Side-chain edits in a nanobody designed against ThiS

The target is the bacterial sulfur carrier protein ThiS.

Target sequence: MKITLNGNEKDISDEIVLSALLSEIGIDERGTAVAINGEIVSKKTFHEKKINAGDRIDLLRAIGGG

Starting nanobody, numbered sequentially along the chain: QVQLVESGGGLVQAGGSLRLSCAASGRTSGIFEYGWFRQAPGKERDIVAAINLELRRTYYADSVKGRFTISRDNAKNTVYLQMNSLKPEDTAVYYCNAASYIEGTDGIAHSWGQGTQVTVSS

This is the structural model for those sequences.
Amino acid sequence: MKITLNGNEKDISDEIVLSALLSEIGIDERGTAVAINGEIVSKKTFHEKKINAGDRIDLLRAIGGG
Amino acid sequence: QVQLVESGGGLVQAGGSLRLSCAASGRTSGIFEYGWFRQAPGKERDIVAAINLELRRTYYADSVKGRFTISRDNAKNTVYLQMNSLKPEDTAVYYCNAASYIEGTDGIAHSWGQGTQVTVSS
């Protein structure tokens, strides 16, 4: 399915949750805040937050970890 | 290096409003993202809102969406958090954060303010 990651179109696995997506793209979720369609996702819910086709996913860098 | 100074905190009754300011100084040209965070006693520091200058997008935690607005004054290197319909649960120290590119690397530097206390009485 197709999503937008940081403003760029990306083709990803269907039926994926946010934590699995971050792992697939090599992002350490401990140092990253994530917004889906403008709403910041609680880290406690990364394991159950389903990604839908057409979602806009932005990785926020204002949190530490570089 | 970037210095951030928060202001605008205080004591307010539930249902009231406050506007926080975060003034950036120093090497501000590399800043690409600001965030507002808050920390209540005994809790972890949580992100509240962010503004990404490259994507020109704003982001909010679900708990403040529709009540808080992050904005930026381009001319003053100042970011604001307008907080409306305040609740006792919003009581916390609020921190501003800036993410900057590190010149000559792929790295990102983070700068934090010292925080401003917001107390919402019921």
């Amino acid at each position: 399915m197709k999503i937008t990651l940081n403003g760029n179109e990306k083709d990803i696995s269907d039926e994926i949750v946010l934590s699995a997506l971050l792992s697939e793209i090599g992002i350490d979720e401990r140092g990253t805040a994530v917004a889906i369609n403008g709403e910041i996702v609680s880290k406690k819910t990364f394991h159950e937050k389903k990604i839908n086709a057409g979602d806009r996913i932005d990785l926020l860098r204002a949190i530490g970890g570089g | 290096q970037v210095q951030l100074v928060e202001s605008g905190g205080g004591l307010v009754q539930a249902g009231g409003s406050l506007r926080l300011s975060c003034a950036a100084s120093g090497r501000t040209s590399g800043i690409f993202e600001y965030g507002w965070f808050r920390q209540a006693p005994g809790k972890e520091r949580d992100i509240v809102a962010a503004i990404n200058l490259e994507l020109r997008r704003t982001y909010y935690a679900d708990s403040v969406k529709g009540r808080f607005t992050i904005s930026r004054d381009n001319a003053k290197n100042t970011v604001y958090l307008q907080m409306n319909s305040l609740k006792p649960e919003d009581t916390a120290v609020y921190y501003c954060n800036a993410a900057s590119y590190i010149e000559g690397t792929d790295g990102i530097a983070h700068s934090w303010g010292q925080g401003t206390q917001v107390t919402v009485s019921s």

All structures here are predictions, and the binding outcomes are computed from them rather than measured.

The first design combines Tyr59Ile in CDR2 with Asn97Asp in CDR3, and the pair is predicted to reduce affinity sharply. In the starting nanobody, Tyr59 lies against the target's Ala35, Gly38, Ile40, Asp58 and Leu60 and hydrogen-bonds to Asp58, while Asn97 bonds to the backbone of target Ala62. The variant has no reliable pose, and the two effects cannot be separated. The starting sequence remains the working design.

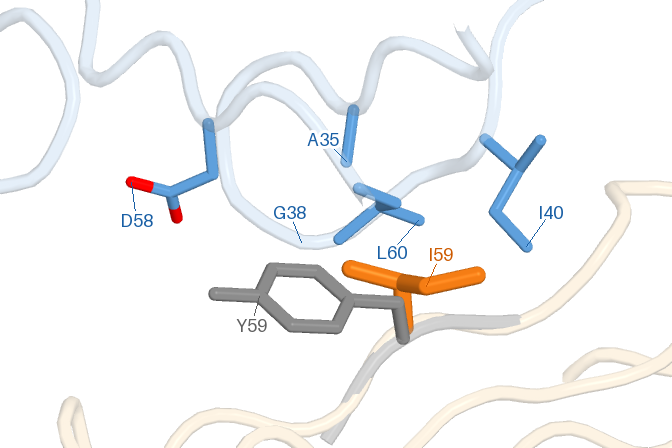
Tyr59Ile overlaid on the earlier pose near Ala35, Ile40, Asp58 and Leu60, with the old side chain gray, the new one orange and target residues blue. These views use one predicted model apiece and draw its polar contacts as dashes; the text follows the consensus of the predictions, so the two can differ.

The His110Ser variant, edited in CDR3, is expected to bind about as well as the working design. His110 hydrogen-bonds to the backbone of target Arg61 and rests against Ala62 and Gly64. The smaller serine makes no lasting contact, which suggests that histidine contributes little net benefit. The edit is not kept.

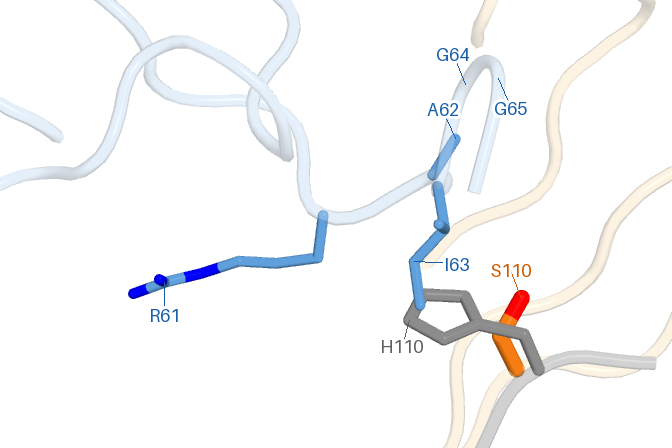
His110Ser beside target residues Arg61 to Gly65.

His110Asn is classed as affinity-enhancing in the prediction. Asparagine gives up histidine's packing but retains the bond to the Arg61 backbone, and the binder's framework Trp112 now meets target Ile63 and Gly64, although some contacts elsewhere lapse. A compact amide may supply the bond while leaving room for the target's tail. This becomes the working design.

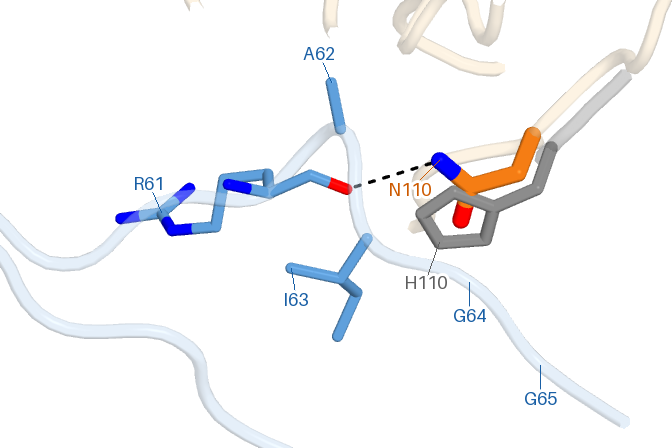
His110Asn beside target residues Arg61 to Gly65.

The Leu55Ile substitution in CDR2 reduces predicted affinity. Leucine touches target Asn6, whereas isoleucine, which branches closer to the backbone, makes no consistent contact. The position appears to need reach, and leucine stays.

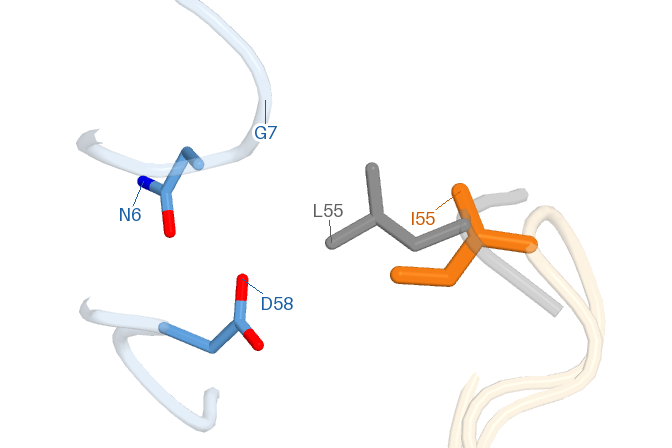
Leu55Ile near target Asn6, Gly7 and Asp58.

A design carrying Leu55Val and Asn97Phe is predicted to bind far less avidly than the working design. Valine shortens the side chain that meets target Asn6, and phenylalanine places a bulky ring where asparagine sits against target Ala62. Either could be harmful, but no dependable pose emerges, and both are discarded.

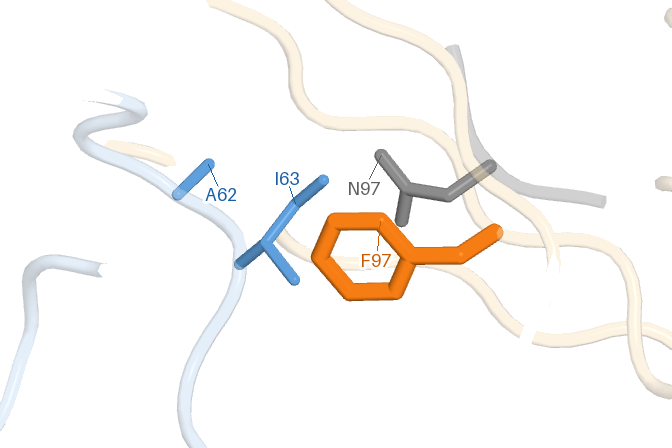
Asn97Phe beside target Ala62 and Ile63.

For Tyr59Leu, the computed verdict is strongly affinity-reducing, and the complex cannot be modelled with confidence. Leucine is hydrophobic, but it lacks both the broad ring that covers target Ala35, Ile40 and Leu60 and the hydroxyl that bonds to Asp58. This single edit shows how much the model depends on the tyrosine, which is retained.

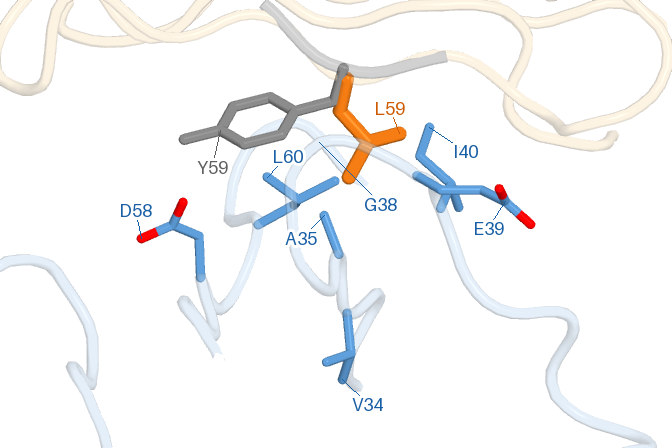
Tyr59Leu overlaid on the earlier pose near target Ala35, Gly38, Ile40, Asp58 and Leu60.

Together, Glu33Asp and Gly35Val in CDR1 reduce predicted affinity. Glu33 lies along target Leu60 and hydrogen-bonds to the backbone of Arg61 and Ala62. The shorter aspartate loses the Leu60 contact and the Ala62 bond. Valine presses on Ala62, which glycine only grazes, but the binder's Lys65 loses its salt bridge to target Glu39. Neither edit can be blamed alone, and neither is kept.

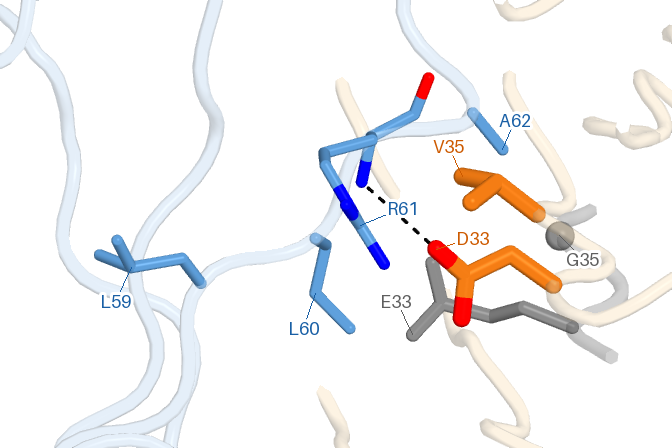
Glu33Asp and Gly35Val near target residues Leu59 to Ala62.

The Leu55Gly variant is expected to bind much less avidly than the working design and yields no trustworthy pose. Glycine removes the side chain that touches target Asn6 and may also loosen CDR2. The edit is rejected.

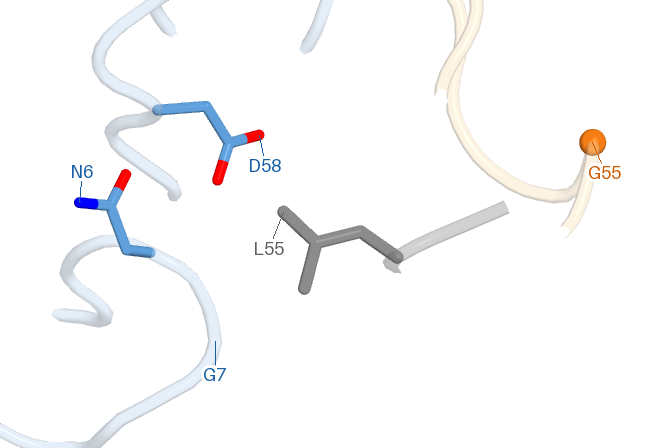
Leu55Gly overlaid on the earlier pose near target Asn6, Gly7 and Asp58.

Ala99His in CDR3 is predicted to be strongly affinity-reducing. Histidine keeps alanine's contacts with target Arg61 and Ala62 and adds a bond to the Arg61 backbone. However, the binder's Asn110 loses its own bond to that backbone, Ile108 leaves Arg61, and Asn97 leaves Ala62. The ring seems to gain its contact by displacing its neighbours, so alanine stays.

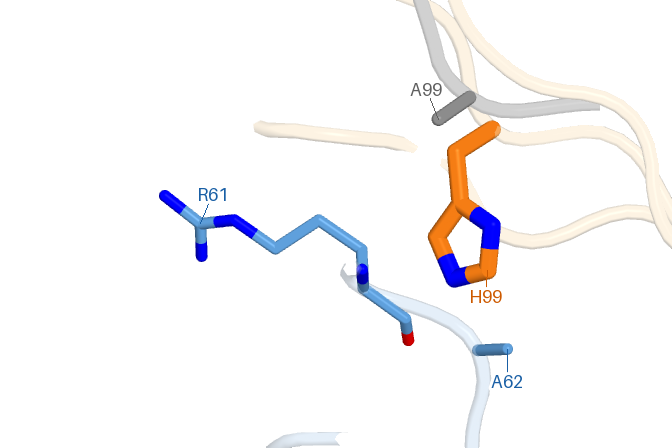
Ala99His beside target Arg61 and Ala62.

The paired CDR3 substitutions Asn97Asp and Tyr101His enhance predicted affinity. Where asparagine only rests against target Ala62, aspartate also touches Gly64 and hydrogen-bonds to the backbone of Ile63 and Gly64. A carboxylate is well suited to such exposed backbone NH groups. The binder's Arg45 also bonds to the Gly64 backbone, and Trp112 shifts from Ile63 to Gly65. Position 101 makes no persistent contact with either side chain, so aspartate is the likelier cause, though it is not tested alone. Both edits enter the working design.

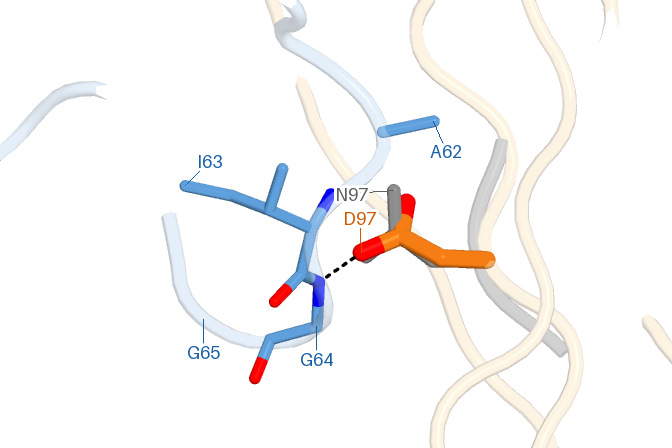
Asn97Asp beside target residues Ala62 to Gly65.

With Phe32Tyr and Gly35Ala in CDR1, the nanobody is predicted to bind less avidly than the working design. Phe32 lies against target Arg61, but tyrosine only brushes it. Alanine makes firmer contact with target Ala62, while the binder's Arg45 loses its bond to Gly64. The loss could stem from either edit, and both are dropped.

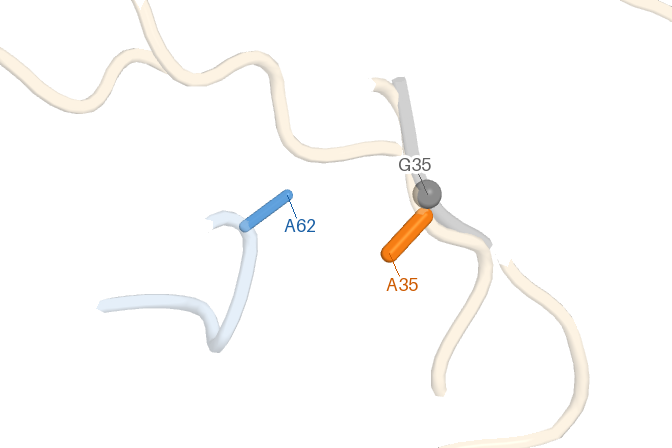
Gly35Ala beside target Ala62.

The prediction marks Asn110Tyr as affinity-reducing. Tyrosine leans on target Arg61 in place of bonding to its backbone. The hold on the tail also frays, as the binder's Phe37 and Arg45 lose Gly64 and Asp97 loses its bond to Ile63. Since serine forgoes the Arg61 bond at no apparent cost relative to histidine, the ring's bulk may matter as much as the missing bond. Asn110 stays.

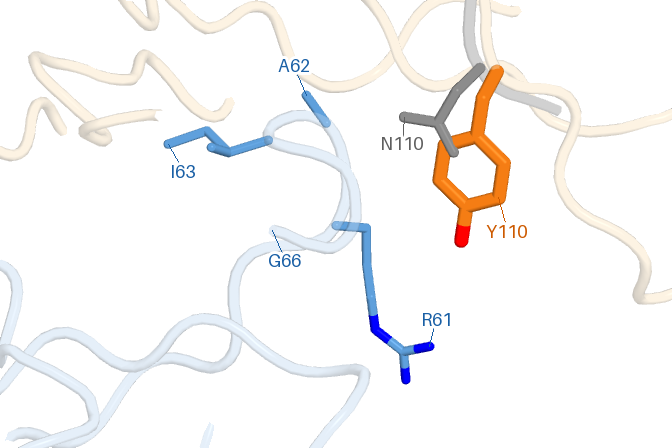
Asn110Tyr near target Arg61, Ala62, Ile63 and Gly66.

The CDR2 substitutions Thr58Tyr and Tyr59Leu greatly reduce predicted affinity and leave no credible pose. Thr58 only skims target Gly38, and a tyrosine there evidently does not replace the one removed next door. Tyr59Leu alone has already caused a similar loss, so little can be learned about position 58. The working design is unchanged.

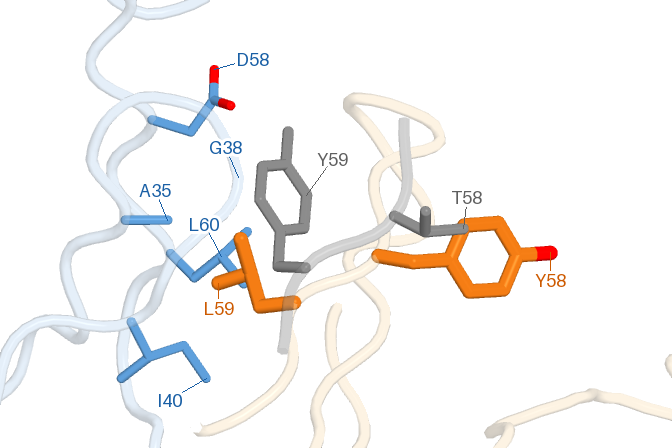
Thr58Tyr and Tyr59Leu near target Ala35, Gly38, Ile40, Asp58 and Leu60.

The variant with Tyr34Val in CDR1 and Tyr59Glu in CDR2 is predicted to bind far less avidly than the working design. Tyr34 has only marginal contact with target Ala62, though it may support the nanobody's fold. Glutamate at 59 would put a negative charge on a largely nonpolar patch beside target Asp58. That is a plausible cause, but with paired edits and no reliable pose it remains an inference. Both are set aside.

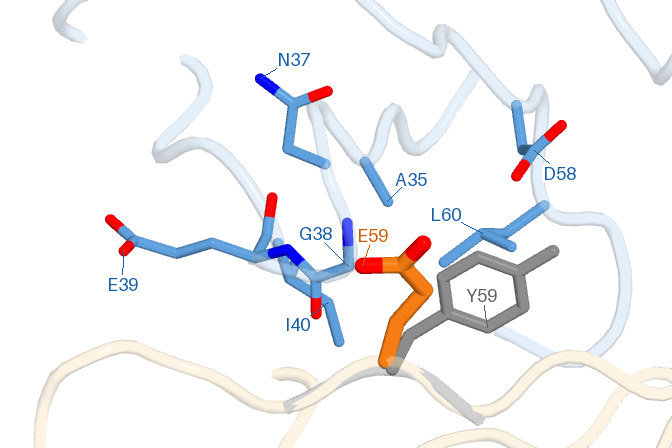
Tyr59Glu overlaid on the earlier pose near target Ala35, Glu39, Ile40, Asp58 and Leu60.

Leu55Ile, tried in the current working design, is again computed to be affinity-reducing. Leucine now touches both Asn6 and Asp58 of the target, whereas isoleucine hardly reaches Asp58 and misses Asn6. The binder's Arg57 also loses its salt bridge to Asp58. Leucine is retained.

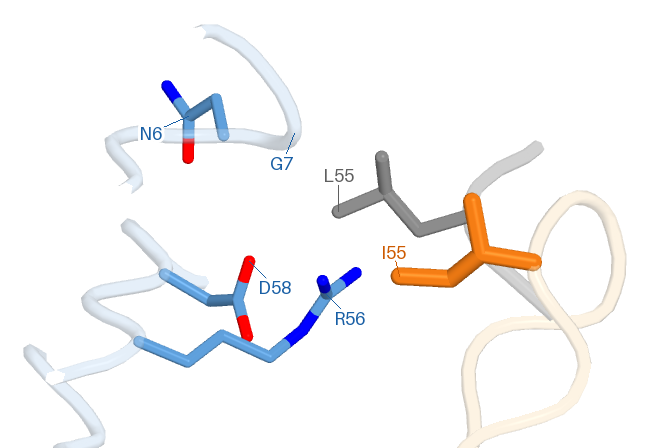
Leu55Ile near target Asn6, Gly7, Arg56 and Asp58.

The Gly35Trp substitution severely reduces predicted affinity. Unlike glycine, tryptophan spreads over target Ala33, Leu60, Ala62 and Ile63 and bonds to the Ala62 backbone. In exchange, the binder's Glu33 loses its bonds to the backbone of Arg61 and Ala62, and Phe32 leaves Arg61. The large ring probably wedges the target away from CDR1, and it is not kept.

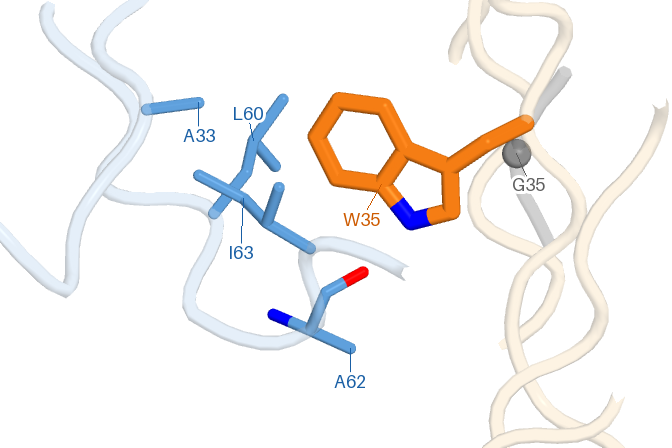
Gly35Trp among target Ala33, Leu60, Ala62 and Ile63.

A design with Ala50Tyr and Arg57Gln in CDR2 is expected to bind much less avidly than the working design. Alanine just reaches target Leu60, while tyrosine contacts Ala33, Ile40, Leu60 and Ala62 and bonds to the Ala62 backbone. Glutamine replaces arginine's like-charge approach to target Arg56 with a hydrogen bond but gives up the salt bridge to Asp58. The binder's Tyr60 also loses its backbone pairing with target Gly38. Crowding, the lost charge or both may be responsible, and neither edit is adopted.

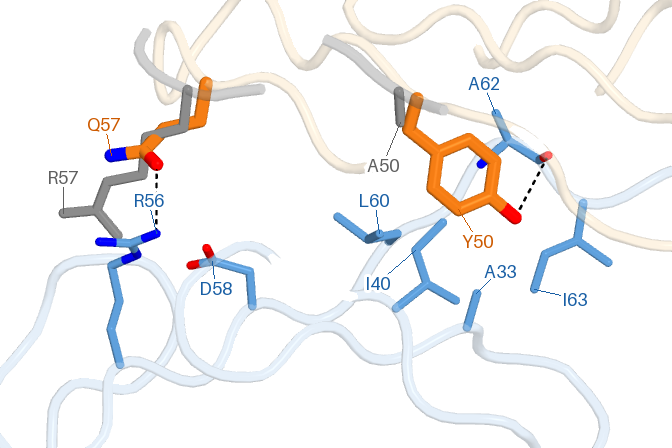
Ala50Tyr and Arg57Gln near target Ala33, Ile40, Arg56, Asp58, Leu60 and Ala62.

Phe32Lys is classed as affinity-reducing in the model. Phenylalanine offers target Arg61 a flat, uncharged surface, whereas lysine brings a like charge and forms no stable contact. Loss of that packing, perhaps with some repulsion, would explain the result. Phe32 stays.

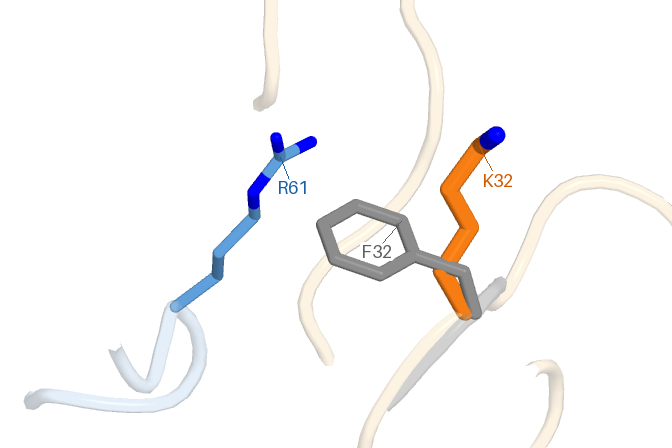
Phe32Lys beside target Arg61.

The Leu55Arg substitution enhances predicted affinity. Arginine preserves leucine's contacts with target Asn6 and Asp58, and adds a salt bridge to Asp58 and hydrogen bonds to Asn6 and the backbone of Leu59. The binder's Arg57 gives up its own bridge to Asp58. A long side chain with a positive, hydrogen-bonding tip appears to suit this polar site, consistent with the losses seen for isoleucine and glycine. The edit is carried forward.

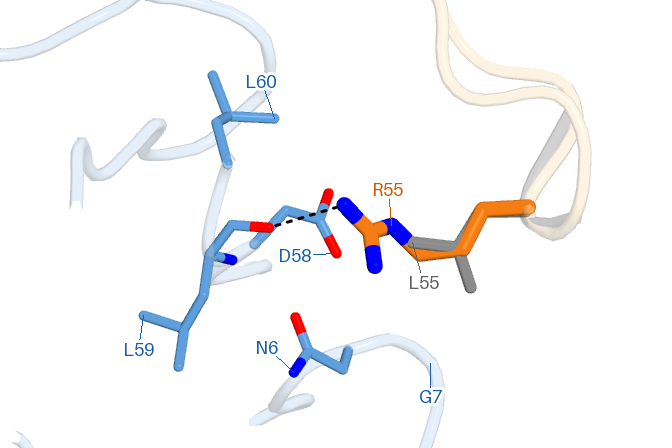
Leu55Arg near target Asn6, Asp58, Leu59 and Leu60.

This last design is the best overall. It carries Leu55Arg, Asn97Asp, Tyr101His and His110Asn, has a confidently modelled interface, and is predicted to bind far better than the starting nanobody.

Final sequence: QVQLVESGGGLVQAGGSLRLSCAASGRTSGIFEYGWFRQAPGKERDIVAAINLERRRTYYADSVKGRFTISRDNAKNTVYLQMNSLKPEDTAVYYCDAASHIEGTDGIANSWGQGTQVTVSS

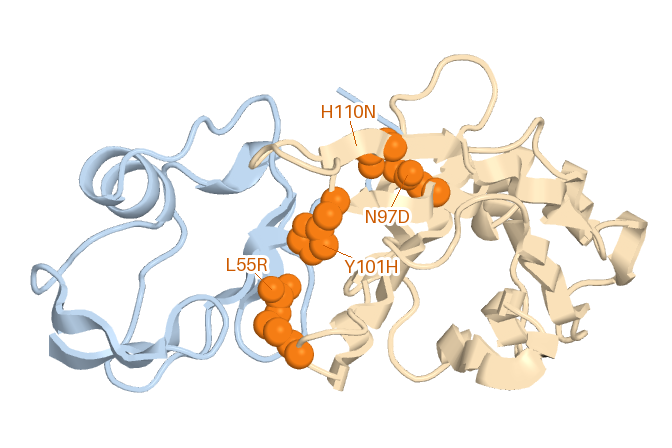
The final complex, with the target pale blue, the binder pale orange and side chains that differ from the start as orange spheres.

Against ThiS, the predictions favor tyrosine at binder position 59, covering the target's Ala35, Ile40 and Leu60 and bonding to Asp58. Every design that replaces it loses a reliable pose. Beside it, the binder's Tyr60 pairs with the backbone of target Gly38 and Ile40, and Lys65 bridges to Glu39. Position 55 does best with a long, positive side chain that reaches target Asn6 and Asp58.

Along the target's tail, from Arg61 to Gly65, the predictions favor polar groups that bond to backbone: the binder's Glu33, Arg45, Asn110 and probably Asp97. Phenylalanine at binder position 32 provides a surface for target Arg61, and Trp112 lies against the tail's glycines.

The predictions disfavor shortened or beta-branched side chains at binder position 55, lysine at 32, and bulky rings at 35, 99, 110 and possibly 50. Such rings make contacts of their own, but those designs lose hydrogen bonds to the target's backbone that the rest of the nanobody already supplies.